# Mutating a nanobody against ComE operon protein 2

The target is bacterial ComE operon protein 2, possibly a single domain of it: MERISWNQYFMAQSHLLALRSTCERLAVGATIVRDKRIIAGGYNGSIAGDVHCADVGCYVIDHHCVRTIHAEMNAILQCAKFGAPTADAEIYVTHFPCLHCCKAIIQAGIRTVYYAKRL

The starting nanobody, numbered sequentially along its chain, is: EVKLVESGGGLVQPGGSLRLSCAASGSLLDFYLAGWYRQTPGKQRDLVADIASDGTTDYGDSVKGRFTISRDNTKNTVYLQMNSLKPEDTAVYYCYGLEFKGRIYWGQGTQVTVSS

Modelled complex:
């Protein structure tokens, strides 16, 4: 029986996070990894205390629900909130990031984006 | 593995122009996003300009109207035309690219110095 690869392991963690998503259009999960340690994770959801798309429907602009924060951004913000450096980290995302999130990932100094599906 | 190689940096007088080139060792069609950041000593890298695979461009506020980014997929090269250069444009300019495969590449950097 073969051990799963690190890439398979971290992507599976991102898929588990996606199961917590409140977005009716697309459930996305993201895991930020440094030195084979998970330092943050996120799923797309409303800001704390706001309504969820499952309760009131999505507000869509440019093919994206803007009521929620993207999984990638939530993961990066978790690093900022709790003081984990993102430079030279890797990010595992269930779906290819939108352009805005790609720029945030680059700005955060993340060196590699792994994804499972294109949109 | 793709390599990004910058050229065209140097010393220029205020009001002058330079054109930076970033040559990819592989196909530029494999990149979702490519562009330049710059860094002055003691500061974080700041976005200068980038261009997405669909041609969408973005510019830093301080360079908008003076700099123009373009890409030539047949030469696998991204260009930055820098006009009306100012002393505050002095920095190391880094080419970068994000592949559709998710790898992020950075060039070695090229020095641009604008001196009165």
């Amino acid at each position: 029986m073969e051990r799963i690869s690190w890439n398979q392991y971290f992507m599976a963690q991102s898929h588990l996070l996606a199961l917590r998503s409140t977005c009716e259009r697309l459930a996305v999960g993201a895991t930020i990894v440094r030195d084979k340690r998970i330092i943050a994770g996120g799923y797309n959801g409303s800001i704390a205390g706001d309504v969820h798309c499952a309760d009131v429907g999505c507000y869509v602009i440019d093919h994206h629900c803007v009521r929620t924060i993207h999984a990638e951004m939530n993961a990066i913000l978790q690093c900022a909130k709790f003081g984990a450096p993102t430079a030279d980290a890797e990010i595992y995302v269930t779906h290819f990031p939108c352009l805005h999130c790609c720029k945030a990932i680059i700005q955060a100094g993340i060196r590699t984006v792994y994804y499972a599906k294109r949109l | 593995e793709v390599k990004l190689v910058e050229s065209g940096g140097g010393l220029v007088q205020p009001g002058g122009s330079l054109r930076l080139s970033c040559a990819a060792s592989g196909s530029l069609l494999d990149f979702y996003l490519a562009g330049w950041y710059r860094q002055t000593p003691g500061k974080q890298r700041d976005l200068v300009a980038d261009i997405a695979s669909d041609g969408t461009t973005d510019y830093g506020d301080s360079v908008k109207g003076r700099f123009t980014i373009s890409r030539d997929n047949t030469k696998n090269t991204v260009y930055l035309q820098m006009n009306s250069l100012k002393p505050e444009d002095t920095a190391v300019y880094y080419c970068y690219g994000l592949e559709f495969k998710g790898r992020i590449y950075w060039g070695q950097g090229t020095q641009v110095t604008v001196s009165s």

Nothing here was measured: every structure and every effect on binding is a model's prediction.

## CDR3 and the surrounding binding face

In the first trial, G102M/I104W is predicted to weaken binding greatly. In the starting design, these CDR3 residues form backbone-to-backbone hydrogen bonds, G102 with target V113 and I104 with target R111. The variant cannot be placed reliably on the target. Both new side chains are bulkier and may disturb this close pairing of backbones.

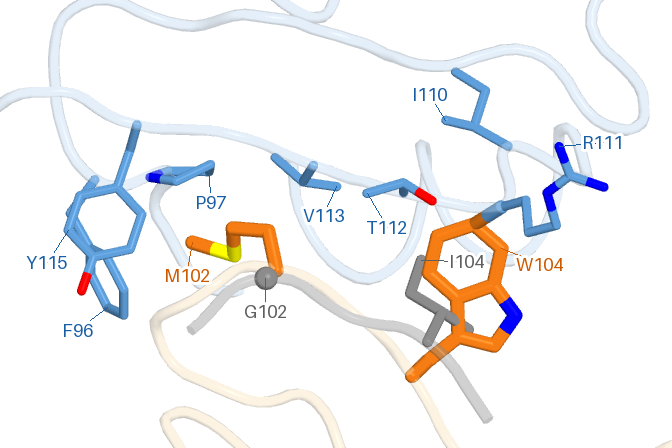
G102M/I104W near target R111, T112 and V113, with old side chains in gray, new ones in orange and target residues in blue. Throughout, dashed lines are the polar contacts of just the one model drawn; a bond that most other predictions lack is treated as absent in the text.

Carrying D58G/Y96H, the binder is expected to attach less firmly. D58 in CDR2 forms a salt bridge with target K103, and Y96 in CDR3 rests against target I106. The variant's position is uncertain, but glycine has no charge to offer and histidine is smaller and more polar than tyrosine, so either could be responsible.

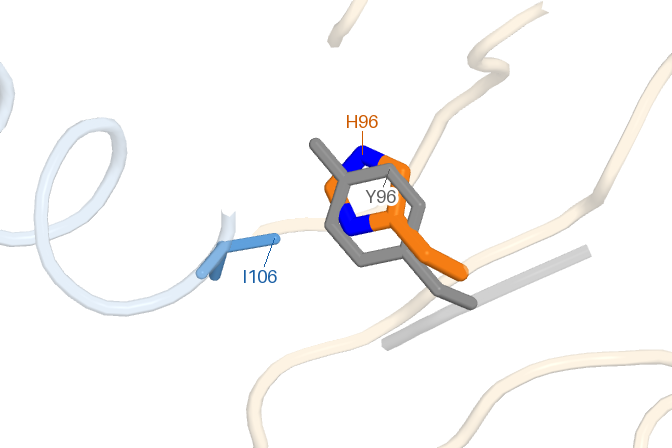
Y96H beside target I106.

From what the model says, L33V/G102S likely diminishes binding sharply. L33 in CDR1 lies against target L99 and K103, and valine has a shorter reach. Serine adds a side chain where G102 bonds to the backbone of target V113. No dependable arrangement emerges to show which matters more.

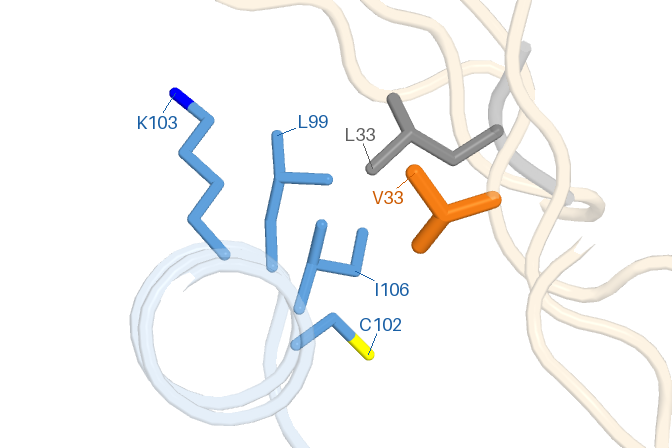
L33V among target L99, C102, K103 and I106.

## CDR1, CDR2 and the patch around target L99

The A34V/A52V variant is compared with the best design so far, still the starting one, and its predicted binding is much better. Position 34 in CDR1 has no lasting target contact before or after. Position 52 in CDR2 meets target L99 in both designs, and valine may fit that leucine more snugly than alanine does. Meanwhile, target I106 gains contact with binder I104 and loses it with binder Y37 and L98. These modest shifts do not fully explain so large a gain. Both mutations are carried forward.

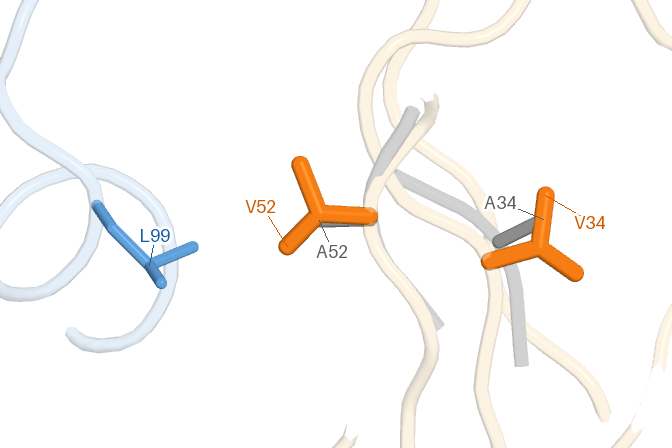
A34V/A52V, shown with target L99.

In the Y32P/R103Y variant, the modelled interaction is severely weakened. Y32 in CDR1 covers target F96, L99 and C102, whereas binder R103 in CDR3 only grazes target R111 and T112. The model finds no convincing placement. Proline removes a broad aromatic surface and constrains the loop, making it the likelier cause, though it is not tested alone.

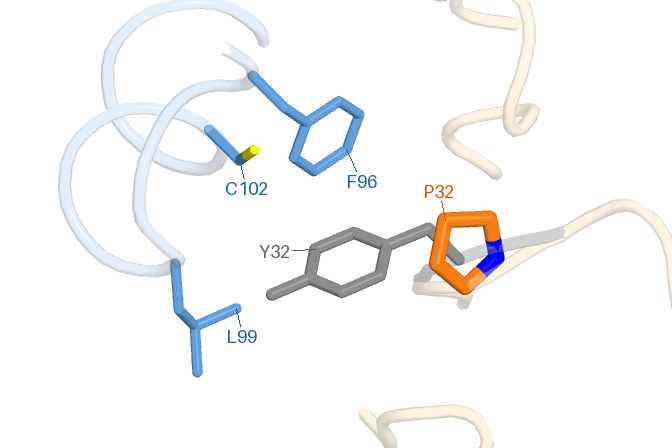
Y32P near target F96, L99 and C102, with the variant overlaid on the earlier design's pose.

## The target helix around C102 and K103

D50E/L98I weakens predicted binding by a wide margin. D50 in CDR2 forms a salt bridge with target K103, and L98 in CDR3 touches target C102. Both mutations look conservative, yet the variant has no well-defined position. Glutamate is longer than aspartate and isoleucine branches closer to the backbone than leucine, so shape may matter here as much as chemical class.

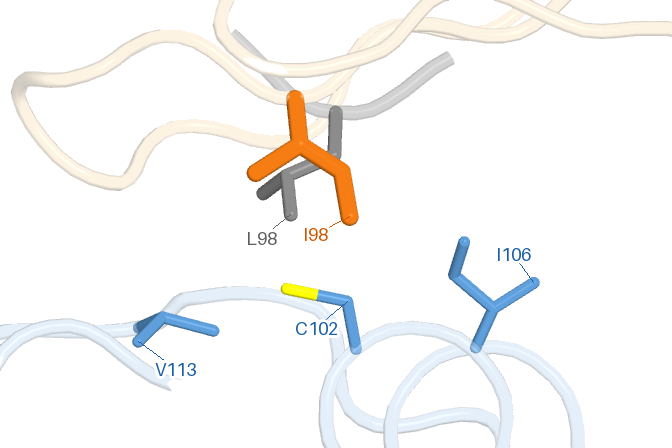
L98I near target C102, I106 and V113.

With L33F/L98F, the binder is predicted to hold on far less firmly. Position 33 extends its contacts from target L99 to C102, K103 and I106, while position 98 extends from target C102 to F96, I106 and V113. Framework residue Y37 no longer rests on target Q107. More contact need not mean a better fit: both rings reach target C102 and I106, and they may crowd that stretch of helix.

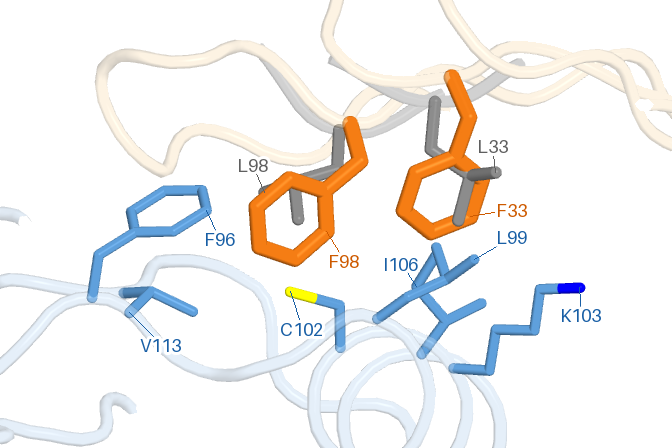
L33F/L98F against target F96, L99, C102, K103, I106 and V113.

The model suggests that L33R/F100V likely reduces binding substantially. L33 sits on target L99, while F100 in CDR3 leans on target R118 and hydrogen-bonds through its backbone to target Y115. How the variant would sit is unresolved. Arginine brings a positive charge to a nonpolar contact near target K103, a plausible mismatch, although the loss of the ring at 100 could also contribute.

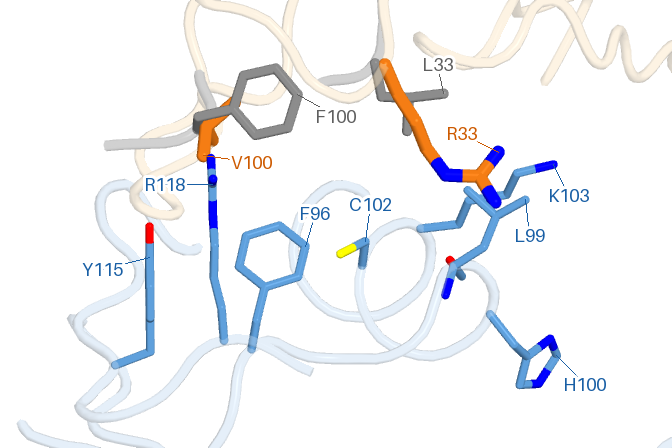
L33R/F100V near target L99, K103, Y115 and R118, with the variant overlaid on the earlier design's pose.

Set against the best design so far, Y32I/D50Y is judged far worse in computed binding, and no trustworthy complex results. Isoleucine stays hydrophobic but may not span target F96, L99 and C102 as the ring of Y32 does. Tyrosine at 50 adds bulk and cannot form the salt bridge with target K103.

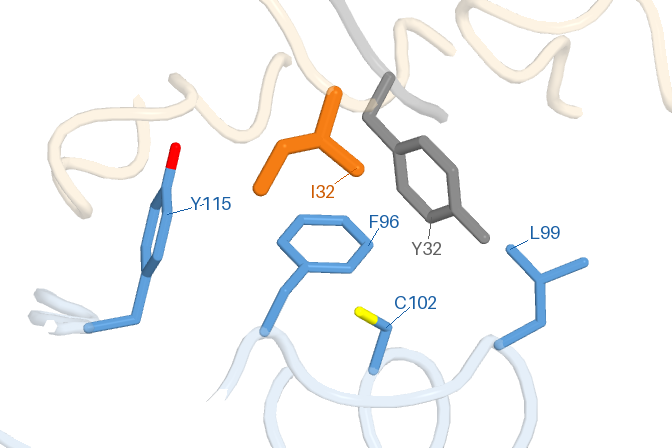
Y32I near target F96, L99, C102 and Y115.

In the D50E/I104V variant, the predicted interaction is much weaker. E50 keeps the salt bridge to target K103 and also presses against it. Like I104, V104 touches target I106 and R111 and keeps the backbone bond to R111. The contacts therefore do not explain the loss, though D50E is common to this setback and an earlier one.

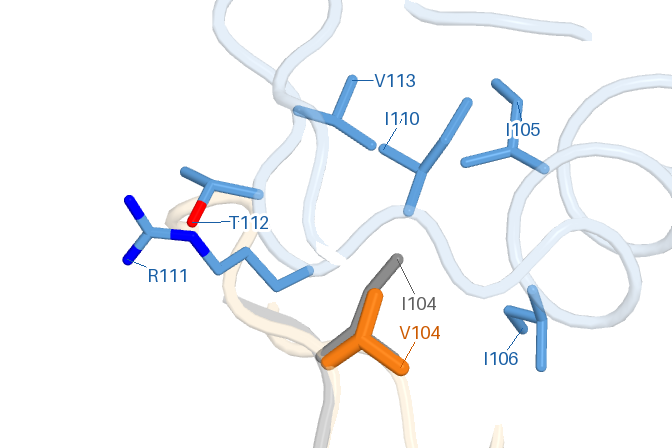
I104V near target I105, I106, R111 and V113.

## CDR3 and CDR2 along the target's helix and strand

Y96M/F100I is predicted to strengthen binding. M96 keeps the contact that tyrosine makes with target I106. I100 keeps the backbone bond to target Y115 but gives up the contact with R118. Binder Y37 and L98 regain target I106, while Y37 loses target Q107 and I104 loses target I106. Flexible methionine may let its neighbors settle around that isoleucine, but neither mutation can be credited alone. Both join the best design so far.

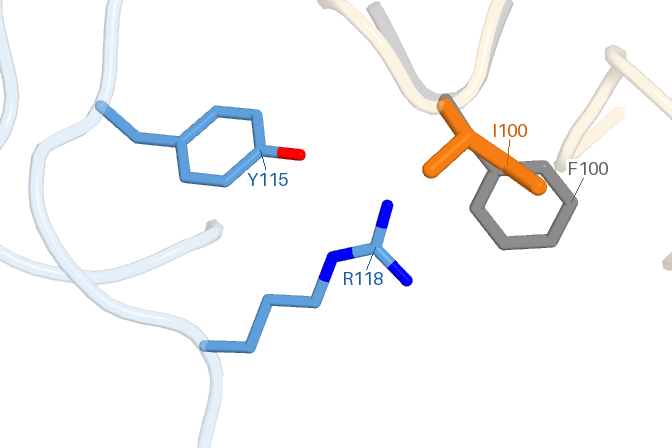
F100I beside target Y115 and R118.

Carrying D58N/G102S, the binder is expected to attach much less firmly, and its placement becomes uncertain. Asparagine resembles D58 in shape but lacks the charge for a salt bridge with target K103. Serine again replaces the glycine that pairs with target V113. Every variant that replaces G102 fares badly, which suggests a need for glycine's small size or backbone freedom.

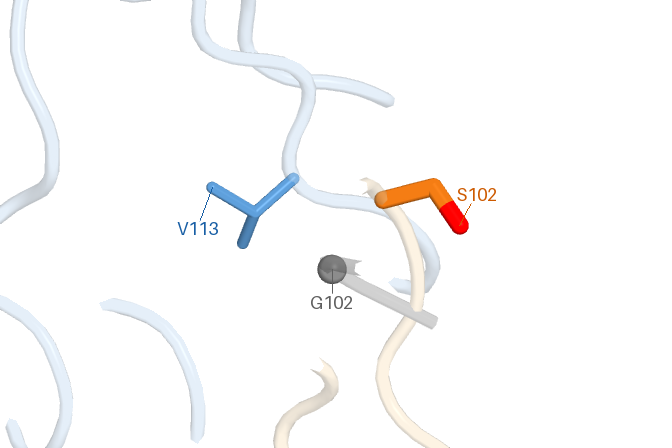
G102S beside target V113.

According to the model, L33N/D58T likely diminishes binding greatly. Asparagine puts a polar amide where L33 meets target L99, and threonine removes the charge that D58 presents to target K103. With no reliable structure for the variant, either mismatch could account for the result.

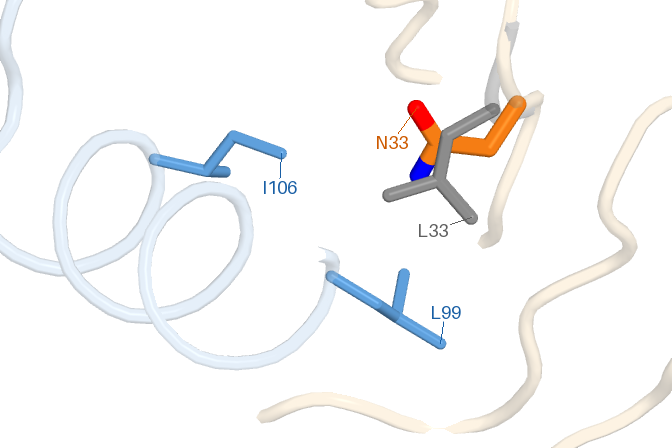
L33N near target L99 and I106, with the variant overlaid on the earlier design's pose.

## Contacts from target L99 to R118

When V52A/I100Y is compared with the best design so far, its predicted binding is worse. Back at alanine, position 52 only brushes target L99. Y100 keeps the backbone bond to target Y115 and restores contact with R118, and binder I104 regains target I106. The loss despite these additions fits the idea that valine at 52 is useful, although tyrosine may carry its own cost.

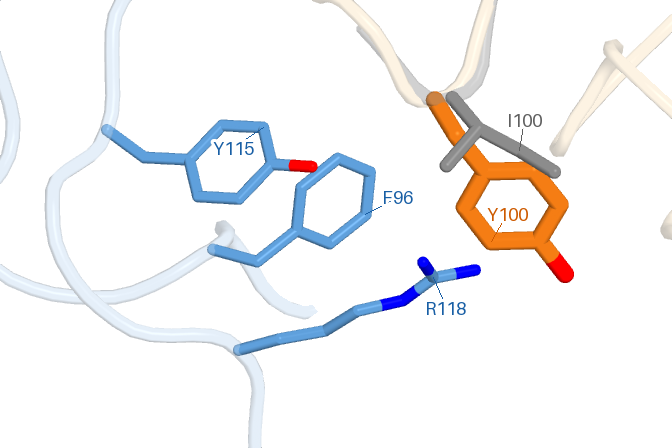
I100Y near target F96, Y115 and R118.

In the L98F/I100D variant, the modelled interaction is strengthened. F98 keeps leucine's contacts with target C102 and I106 and also reaches F96 and V113, a nonpolar surface suited to a broad ring. D100 retains the backbone bond to target Y115 and adds a salt bridge with positively charged R118. Either may drive the gain, and both are kept. The result also suggests that the earlier trouble with L33F/L98F came from F33 or from combining the rings.

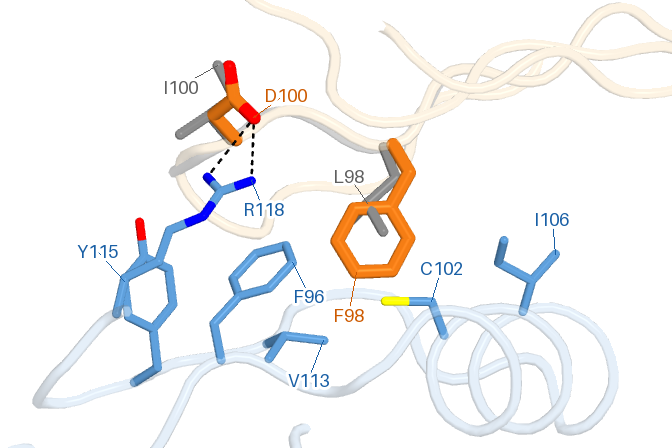
L98F/I100D with target F96, C102, I106, V113, Y115 and R118.

L33K/K101Y is predicted to weaken binding drastically. L33 rests on target L99, while K101 in CDR3 makes only glancing contact with target V113 and Y115. The variant finds no clear position. Like arginine, lysine at 33 would put a positive charge on a nonpolar patch near target K103, though a cost from Y101 cannot be excluded.

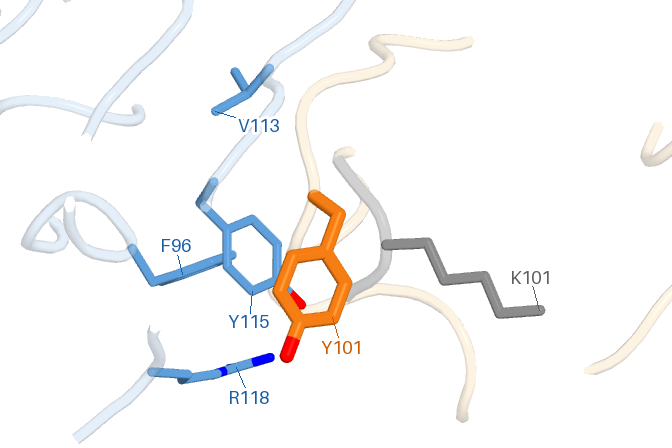
K101Y near target F96, V113, Y115 and R118, with the variant overlaid on the earlier design's pose.

With L33E/V52I, the binder is expected to grip far less firmly. I52 still meets target L99, but E33 only skims L99, C102, K103 and I106, and binder D50 loses its salt bridge to target K103. An acid at 33 thus seems to give up a hydrophobic contact while unsettling an existing charge pair.

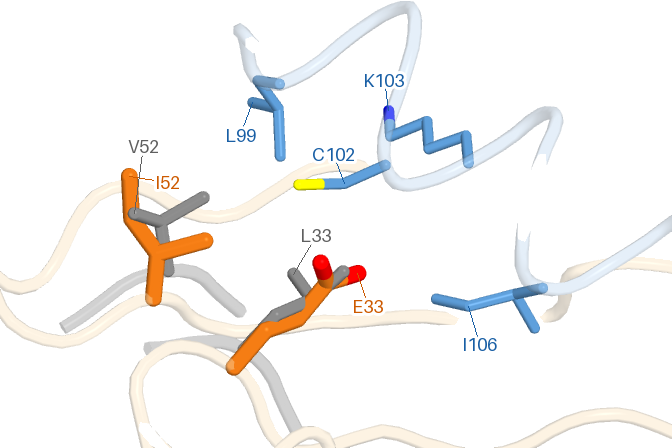
L33E/V52I near target L99, C102, K103 and I106.

## The complex as a whole

The best design overall carries A34V/A52V/Y96M/L98F/F100D. Its interface is modelled with confidence, and its predicted binding is far better than that of the starting nanobody.

Its sequence is: EVKLVESGGGLVQPGGSLRLSCAASGSLLDFYLVGWYRQTPGKQRDLVADIVSDGTTDYGDSVKGRFTISRDNTKNTVYLQMNSLKPEDTAVYYCMGFEDKGRIYWGQGTQVTVSS

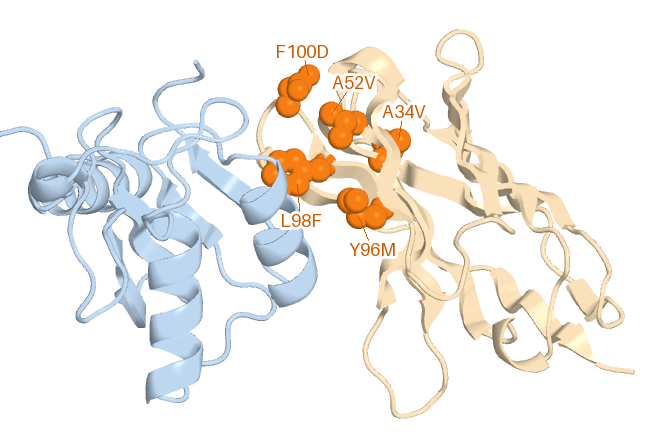
The final complex, with the target in pale blue, the binder in pale orange and side chains that differ from the start as orange spheres.

Because the mutations come in pairs, preferences at single positions are inferences. The predictions favor well-fitted nonpolar side chains over target F96, L99, C102 and I106: an aromatic ring at binder 32, leucine at 33, valine at 52, methionine at 96 and phenylalanine at 98. Framework Y37 and W106 also cover target I106, and binder V34 accompanies V52 without a steady contact of its own.

For the target's positive charges, the predictions favor aspartates, at binder 50 and 58 for K103 and at 100 for R118. They also favor keeping the backbone hydrogen bonds from binder R45, D100, G102 and I104 to target Q107, Y115, V113 and R111, respectively.

The changes to avoid, on this computed evidence, are replacing binder L33 with something smaller, larger, polar or charged, removing the ring at 32, lengthening D50, neutralizing either aspartate facing target K103, and giving G102 a side chain.